Researcher: The target is an ASCH domain-containing protein from Actinomycetes.

Target sequence: MDLAPAHQRYWQAYLDQLPAEADDLRNSRVIVEPAGSPAITDHLIDLYLAGTKTAGSGLLADYESAGDPLPRVGDHWVALGASGEPRSILRTESVETHAFRDVPERIAHAEGEGDRTLATWRRLHAEFYAPHLEAWGVEDLEQATVVTEFFALVFGEQGLAE

Starting nanobody, numbered sequentially along the chain: QVQLQESGGGSVQAGGSLTLSCAASGYSFELYIMGWFRQAPGKENEGVAAINYDGSPITYADSVKGRFTISRDNAKDTVYLRMNSLKPEDTAIYYCASIGVGRRFGPEPLYWGQGTQVTVSS

Computed backbone of the complex, before any changes:
Amino acid sequence: MDLAPAHQRYWQAYLDQLPAEADDLRNSRVIVEPAGSPAITDHLIDLYLAGTKTAGSGLLADYESAGDPLPRVGDHWVALGASGEPRSILRTESVETHAFRDVPERIAHAEGEGDRTLATWRRLHAEFYAPHLEAWGVEDLEQATVVTEFFALVFGEQGLAE
Amino acid sequence: QVQLQESGGGSVQAGGSLTLSCAASGYSFELYIMGWFRQAPGKENEGVAAINYDGSPITYADSVKGRFTISRDNAKDTVYLRMNSLKPEDTAIYYCASIGVGRRFGPEPLYWGQGTQVTVSS
Repeated sequence: MDLAPAHQRYWQAYLDQLPAEADDLRNSRVIVEPAGSPAITDHLIDLYLAGTKTAGSGLLADYESAGDPLPRVGDHWVALGASGEPRSILRTESVETHAFRDVPERIAHAEGEGDRTLATWRRLHAEFYAPHLEAWGVEDLEQATVVTEFFALVFGEQGLAE
Repeated sequence: QVQLQESGGGSVQAGGSLTLSCAASGYSFELYIMGWFRQAPGKENEGVAAINYDGSPITYADSVKGRFTISRDNAKDTVYLRMNSLKPEDTAIYYCASIGVGRRFGPEPLYWGQGTQVTVSS
């Protein structure tokens, strides 16, 4: 793990609070990124810290097109604020896949977007995905595989005063 | 087809006020987080304020907290930025944007306005 010094200190602070019998997290996959981009990350992190958003979804085709690893249980995300400072750590608690047409209402609720209904979730995600579908090689959104991760805030009271 | 159109920019002396408006069309505006962003000459794009779909929560950059107020009117598909106590450092092109959804590392702003110039003279 090759973290910048400030990020390493933040990660270590989290590890130091864990009980002695906690799982060995030294081998965990730790991702250090802003939420979206530096320009918007503080606003998105505020939603995570408030508990409004506890899941996120993307298309499998997006992951494959970007060459990004799929989420897996036990992943940790050190979410960076606009200046690159760590603001929170989220842990992936579960991962589900569904065809877009089969995404259940509980996922829409957990994602915390709009009025949190399935109808809203479908409309918002269809609108977001539409300009990318050709590049991702998705011919039929309704059958496309959605990857949803559920995550928990596990560290983040430092920096919450924003 | 999607359009975000800013208005209300202009020149003002330090200490003055301006209100920016951003009228949206061609999409489901009421379902998106809306944000105001600015880019000063020679600087990177900065998030100024954001507002959730129903008006709460609201987030401000530290540099504008207490001076700027973001609001939205979903019946009019419009987001506003009221800017008080303006300083020369607030001089920038101001953009409104709709924030897309996605995976946790996910999206950057999805739809952008063309920008409106705000110039604050001393």

Modeller: All structures and outcomes here are predicted, and none is measured.

Researcher: The first trial makes Arg103→Ile and Phe105→Tyr in the nanobody's CDR3. Is the target predicted to be bound less tightly?

Modeller: Yes, far less tightly. Arg103 forms salt bridges with target Asp62 and Asp68, which uncharged isoleucine cannot do, and the new side chain lies against target Phe128 instead. Tyr105 only grazes target Ile31 and Glu33, where phenylalanine packs. Either loss could be responsible.

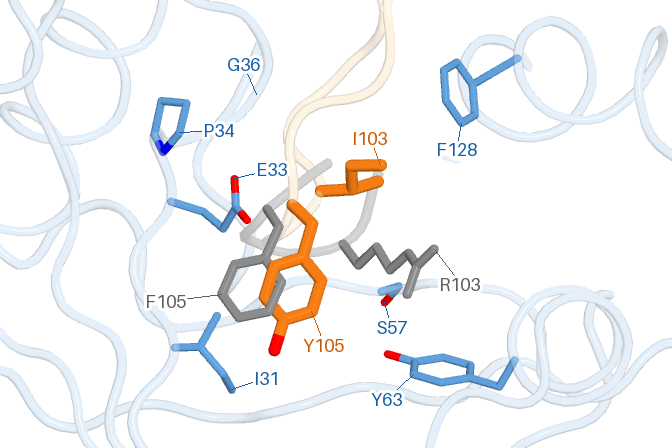
Arg103→Ile and Phe105→Tyr with target Ile31, Glu33, Tyr63 and Phe128; old side chains are gray, new ones orange and target residues blue. Each close-up shows one of several predicted models, with close polar atoms joined by dashes; the text goes by what most predictions agree on, which may be fewer bonds.

Researcher: With Ser28→Asn in CDR1 and Gly102→Lys in CDR3, should we expect improvement?

Modeller: No, expect a steep decline. Ser28 hydrogen-bonds to target Glu127, and Gly102 skims target Lys53 and Ser57. A long, positive side chain may not fit there, but the variant has no reliable placement to inspect.

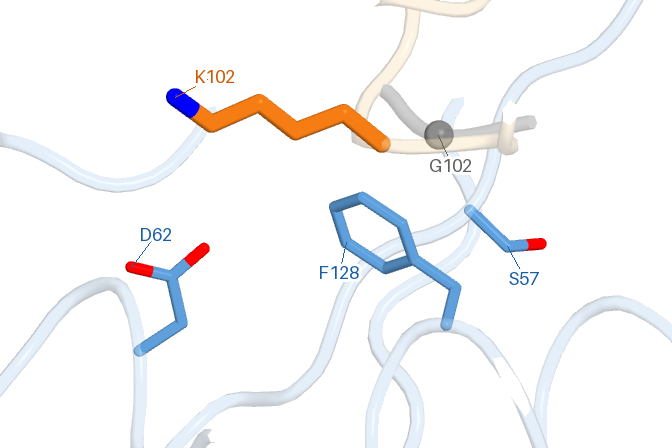
Gly102→Lys with target Ser57, Asp62 and Phe128.

Researcher: Is Pro57→Val in CDR2, with Pro109→Leu in CDR3, an improvement or a regression?

Modeller: A predicted improvement, and the new running best. Pro57 packs against only Leu47 of the target, whereas branched valine also reaches His43 and Asp46 on the same helix. Leu109 makes no lasting contact here, so the broader CDR2 packing is the likelier explanation.

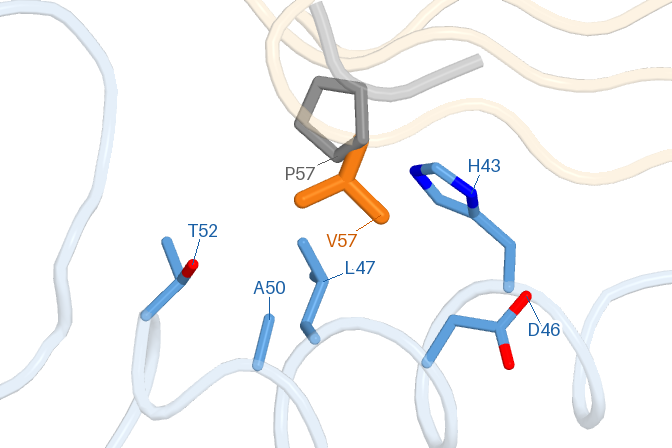
Pro57→Val with target His43, Asp46 and Leu47.

Researcher: Does modelled binding weaken after Tyr27→Val in CDR1 and Phe105→Gly in CDR3?

Modeller: No, it tightens, and both mutations carry forward. Val27 merely brushes target Arg123, while glycine gives up the ring's packing on target Ile31, Glu33 and Trp77. The contacts do not explain the gain, though glycine might let the loop settle more easily.

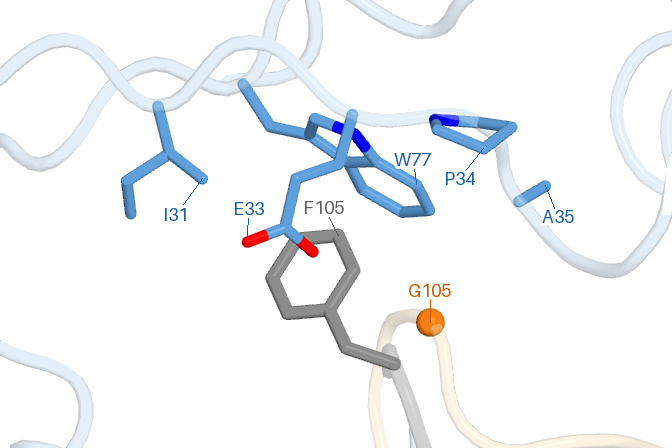
Phe105→Gly with target Ile31, Glu33 and Trp77.

Researcher: Should we expect a gain from Ala50→Glu in CDR2 and Leu110→Pro in CDR3?

Modeller: No, expect a large decline, with no dependable model of the complex. Ala50 rests against target His43, where glutamate may be too large. Leu110 has only light contact with target Glu127 and Phe128, but proline could distort the loop.

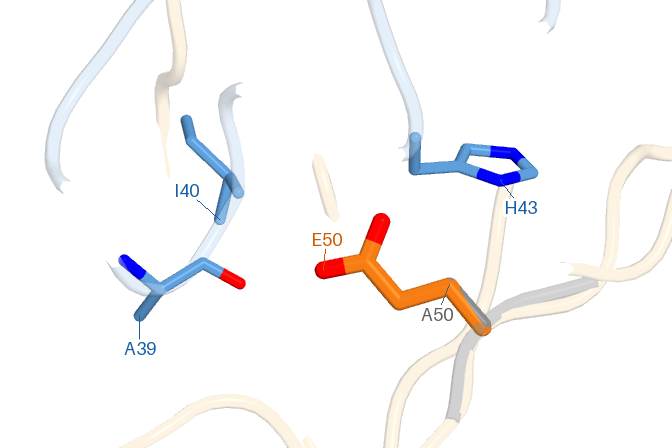
Ala50→Glu, laid onto the earlier design's pose, with target Ala39, Ile40 and His43.

Researcher: How does Val27→Trp in CDR1, with Thr59→Asn in CDR2, compare with the running best?

Modeller: It is a large predicted regression. Thr59 packs against target Asp42, His43 and Asp46, hydrogen-bonding to the last two. Asparagine keeps only the His43 packing, suggesting that threonine's short, branched shape places its hydroxyl well. Trp27 hardly reaches target Glu127.

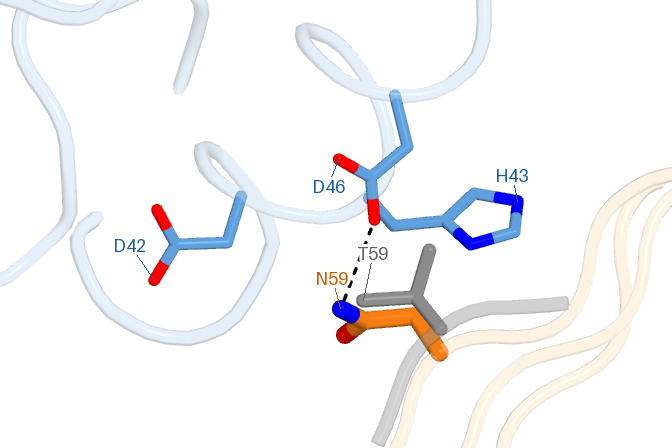
Thr59→Asn with target Asp42, His43 and Asp46.

Researcher: Is the target expected to be held less tightly after Arg104→Trp and Glu108→Asp in CDR3?

Modeller: Yes, much less tightly. Arg104 lies against target Trp77 and forms a salt bridge with Glu149, an aromatic and acidic pairing that suits arginine. Tryptophan loses both interactions. The shorter Asp108 also loosens its contact with target Phe128.

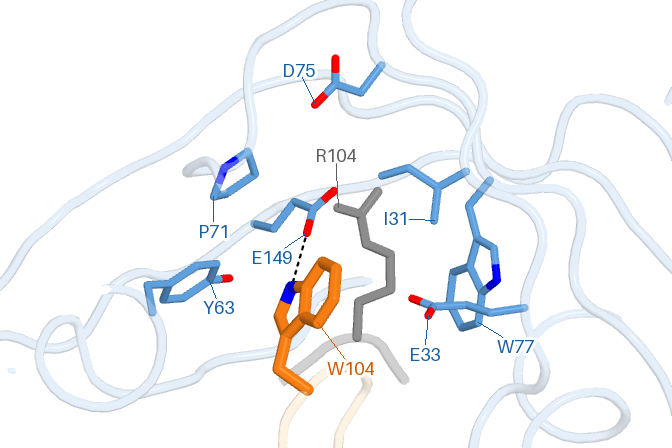
Arg104→Trp with target Glu33, Trp77 and Glu149.

Researcher: If we introduce Gly100→Leu and Val101→Ile in CDR3, should the binder improve?

Modeller: Yes, improvement is expected, and this becomes the running best. Gly100 has no stable contact, but leucine packs against target Leu124, Glu127 and Phe128, much of the patch Val101 occupies beforehand. Ile101 shifts to target Leu44. Together they cover two hydrophobic sites, which plausibly explains the gain.

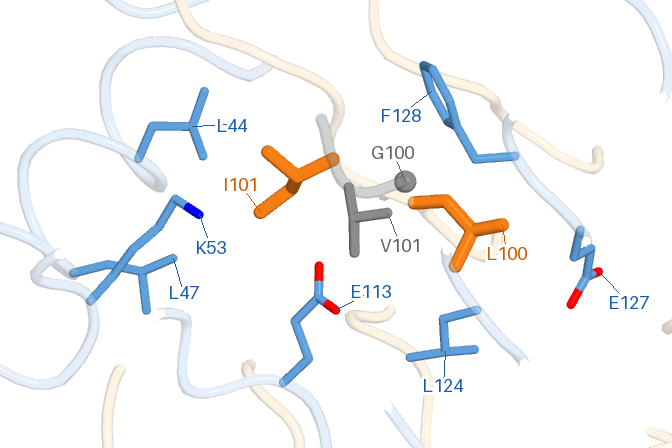
Gly100→Leu and Val101→Ile with target Leu44, Leu124, Glu127 and Phe128.

Researcher: Is Leu31→Ile in CDR1, with Leu100→His in CDR3, a step forward or back?

Modeller: A step back in predicted binding. Ile31 keeps target Thr120 and Leu124 but loses Arg123. The more polar His100 keeps target Leu124 and Phe128 but loses Glu127. Both mutations thin the packing along one helix.

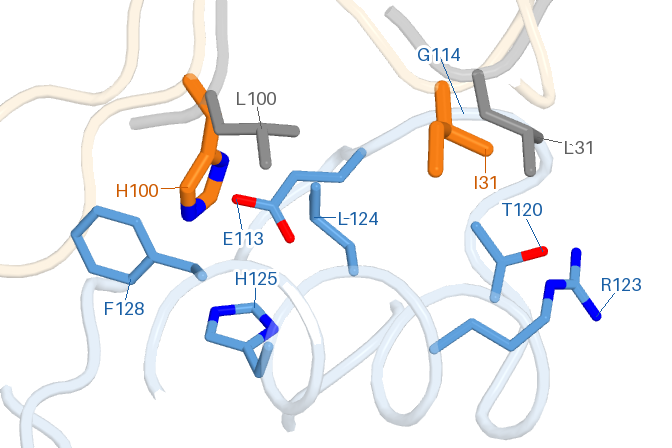
Leu31→Ile and Leu100→His with target Thr120, Arg123, Leu124 and Phe128.

Researcher: Do Pro107→Ile and Glu108→Met in CDR3 weaken predicted binding?

Modeller: Yes, they do. In the running best, Glu108 hydrogen-bonds to the side chain and backbone of target Ser37 and packs against Ile40. Methionine loses all of that, the likelier cost, since either residue at 107 only grazes target Phe128.

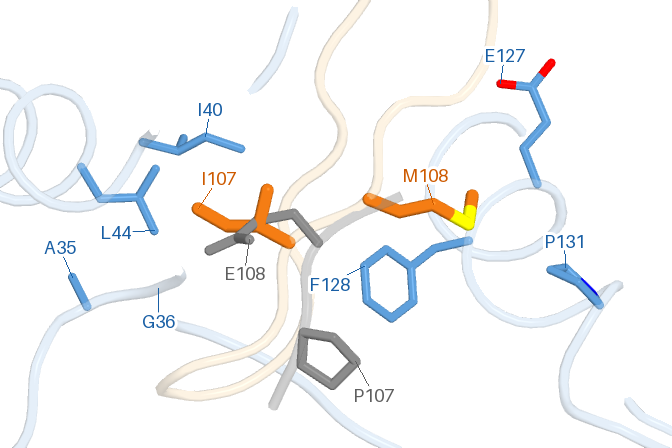
Pro107→Ile and Glu108→Met with target Gly36, Ile40 and Phe128.

Researcher: Should we expect Ile51→Asp in CDR2 and Ile101→Arg in CDR3 to help?

Modeller: No, expect a severe decline, with no convincing docked arrangement. Arginine brings charge to the position that meets target Leu44. Ile51 scarcely contacts the target, but this position usually faces the nanobody's core, so aspartate might disturb the fold.

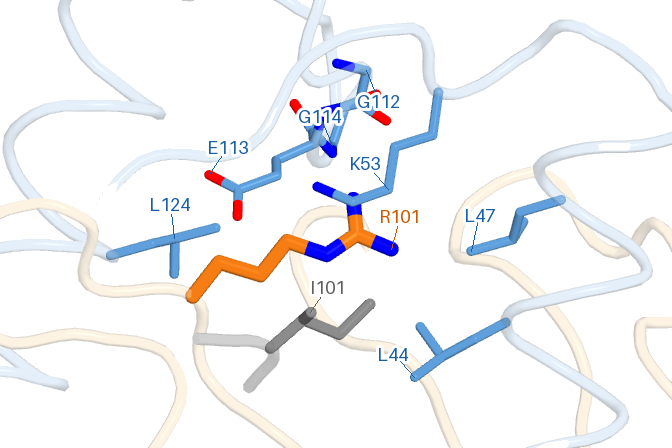
Ile101→Arg, laid onto the earlier design's pose, with target Leu44, Leu47 and Lys53.

Researcher: Are Ile101→Tyr and Gly102→Val in CDR3 an improvement or a regression?

Modeller: Neither; the variant is predicted to be on par, so the running best stays. Tyr101 keeps target Leu44 and adds Ala35, Gly36 and Lys53. Val102 packs against target His125 and Phe128 and makes a backbone hydrogen bond with Ser57. However, the binder's Arg103 loses packing on target Asp62 and Asp68, perhaps cancelling those gains.

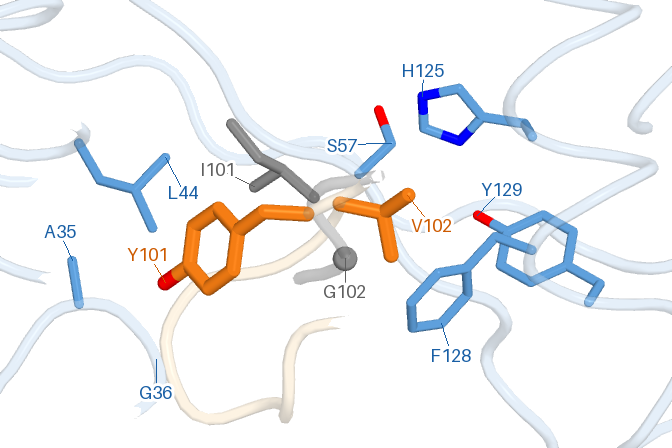
Ile101→Tyr and Gly102→Val with target Leu44, Ser57, His125 and Phe128.

Researcher: Is the modelled grip looser after Ser28→Asp in CDR1 and Glu108→Trp in CDR3?

Modeller: Yes, looser. Asp28 turns serine's hydrogen bond with target Arg123 into a salt bridge, though the binder's Leu31 loses that arginine. Trp108 packs against target Gly36, Ile40 and Leu44 but gives up the hydrogen bonds to Ser37. As with methionine, nonpolar bulk seems a poor substitute for them.

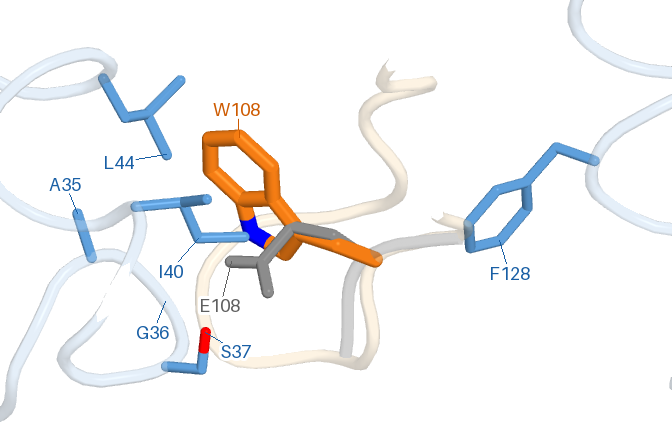
Glu108→Trp with target Gly36, Ser37, Ile40 and Leu44.

Researcher: Would we expect improvement from Leu100→Trp and Gly105→Gln in CDR3?

Modeller: No, expect a decline. Gln105 gains packing on target Glu33, and Trp100 trades target Glu127 for His125. Meanwhile the binder's Leu31 and Tyr32 lose packing along that helix, so the large ring may be crowding CDR1 away.

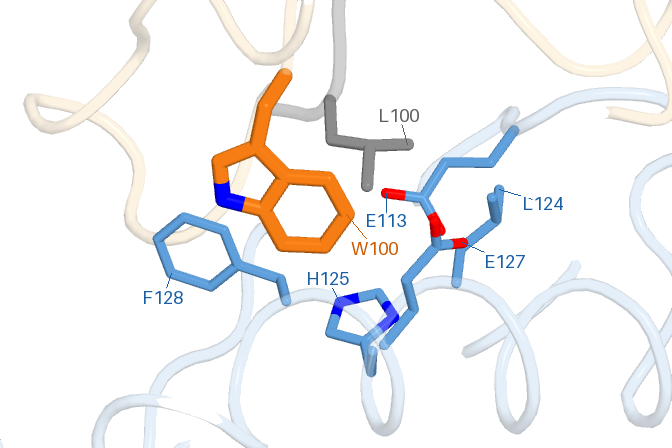
Leu100→Trp with target Leu124, His125, Glu127 and Phe128.

Researcher: Where do Asn52→Leu and Val57→Pro in CDR2 stand against the running best?

Modeller: Far behind it in predicted binding. Restoring proline removes valine's contacts with target His43, Asp46 and Leu47, and the binder's Thr59 loses its hydrogen bond to His43. Position 52 is marginal before and after. This supports valine's role, without isolating it.

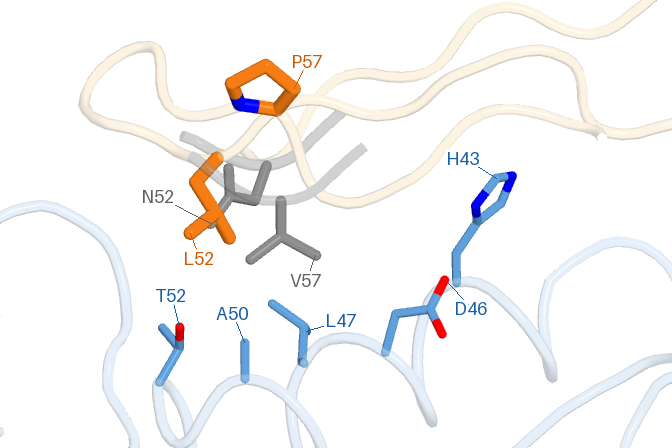
Asn52→Leu and Val57→Pro with target His43, Asp46 and Leu47.

Researcher: Is binding predicted to weaken with Val57→Leu in CDR2 and Tyr111→Asp in CDR3?

Modeller: No, it stays about the same, and the running best is unchanged. Leucine covers the same three target residues as valine. Asp111 replaces tyrosine's hydrogen bond and packing on target Glu127 with a nearby like charge. New contacts from the binder's Arg103, Arg104 and Gly105 may offset that.

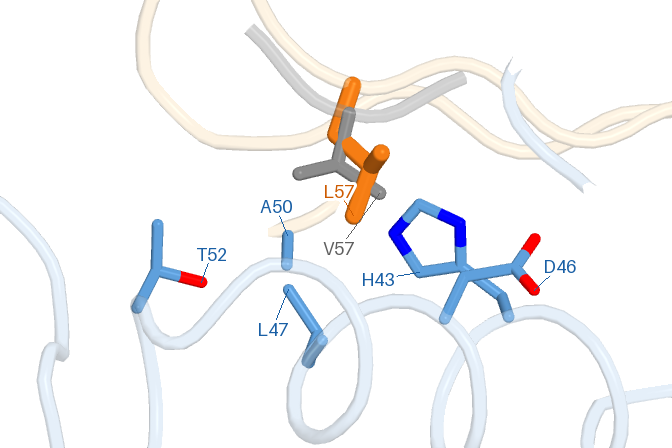
Val57→Leu with target His43, Asp46 and Leu47.

Researcher: Should Leu100→Phe and Ile101→Val in CDR3 be expected to improve the binder?

Modeller: No, expect a decline. Val101 still meets target Leu44. Phe100 adds target Glu113 and His125 but loses Glu127, and the binder's Leu31 and Tyr32 lose packing on target Arg123 and Glu127, respectively. All three rings tried at 100 accompany weaker CDR1 packing, though each comes with a second mutation.

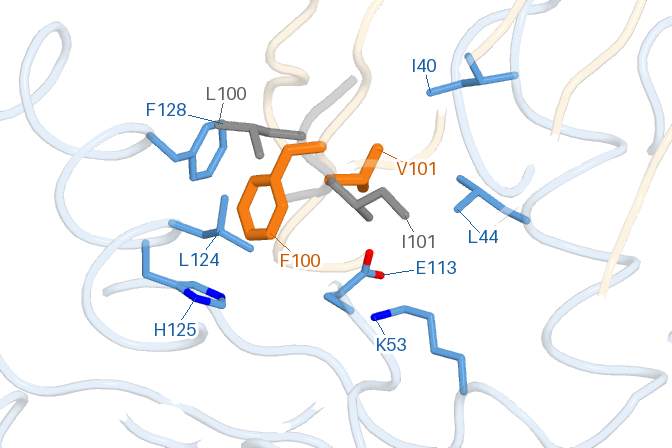
Leu100→Phe and Ile101→Val with target Leu44, Glu113, Leu124, His125 and Phe128.

Researcher: Which design is best overall?

Modeller: The one from the eighth trial, carrying Tyr27→Val, Pro57→Val, Gly100→Leu, Val101→Ile, Phe105→Gly and Pro109→Leu. It is predicted to bind far better than the start, with a confidently modelled interface.

Final sequence: QVQLQESGGGSVQAGGSLTLSCAASGVSFELYIMGWFRQAPGKENEGVAAINYDGSVITYADSVKGRFTISRDNAKDTVYLRMNSLKPEDTAIYYCASILIGRRGGPELLYWGQGTQVTVSS

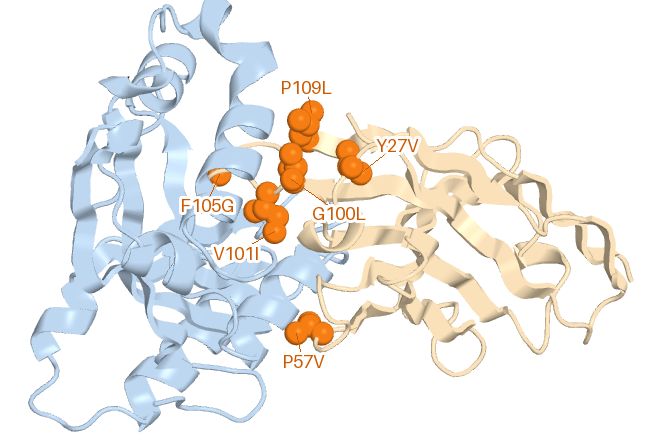
The final complex, with the target pale blue, the binder pale orange and side chains that differ from the start as orange spheres.

Researcher: What does this target want from a binder?

Modeller: The predictions favor aliphatic side chains against two target helices: the binder's Leu31 and Leu100 around target Leu124, and its Ile101 and Val57 against target Leu44 and Leu47, respectively. Leucine also appears acceptable at 57. They favor arginine at binder positions 103 and 104, facing the target's Asp62, Asp68, Glu33 and Glu149. Hydrogen bonds complete the interface, from the binder's Thr59 to target His43 and Asp46, and from its Glu108 to target Ser37.

Because the mutations come in pairs, the cautions are inferences. On the binder, the predictions argue against rings at 100, proline at 57 or 110, new charges at 50, 51, 101 or 102, and trading salt bridges or hydrogen bonds for hydrophobic bulk.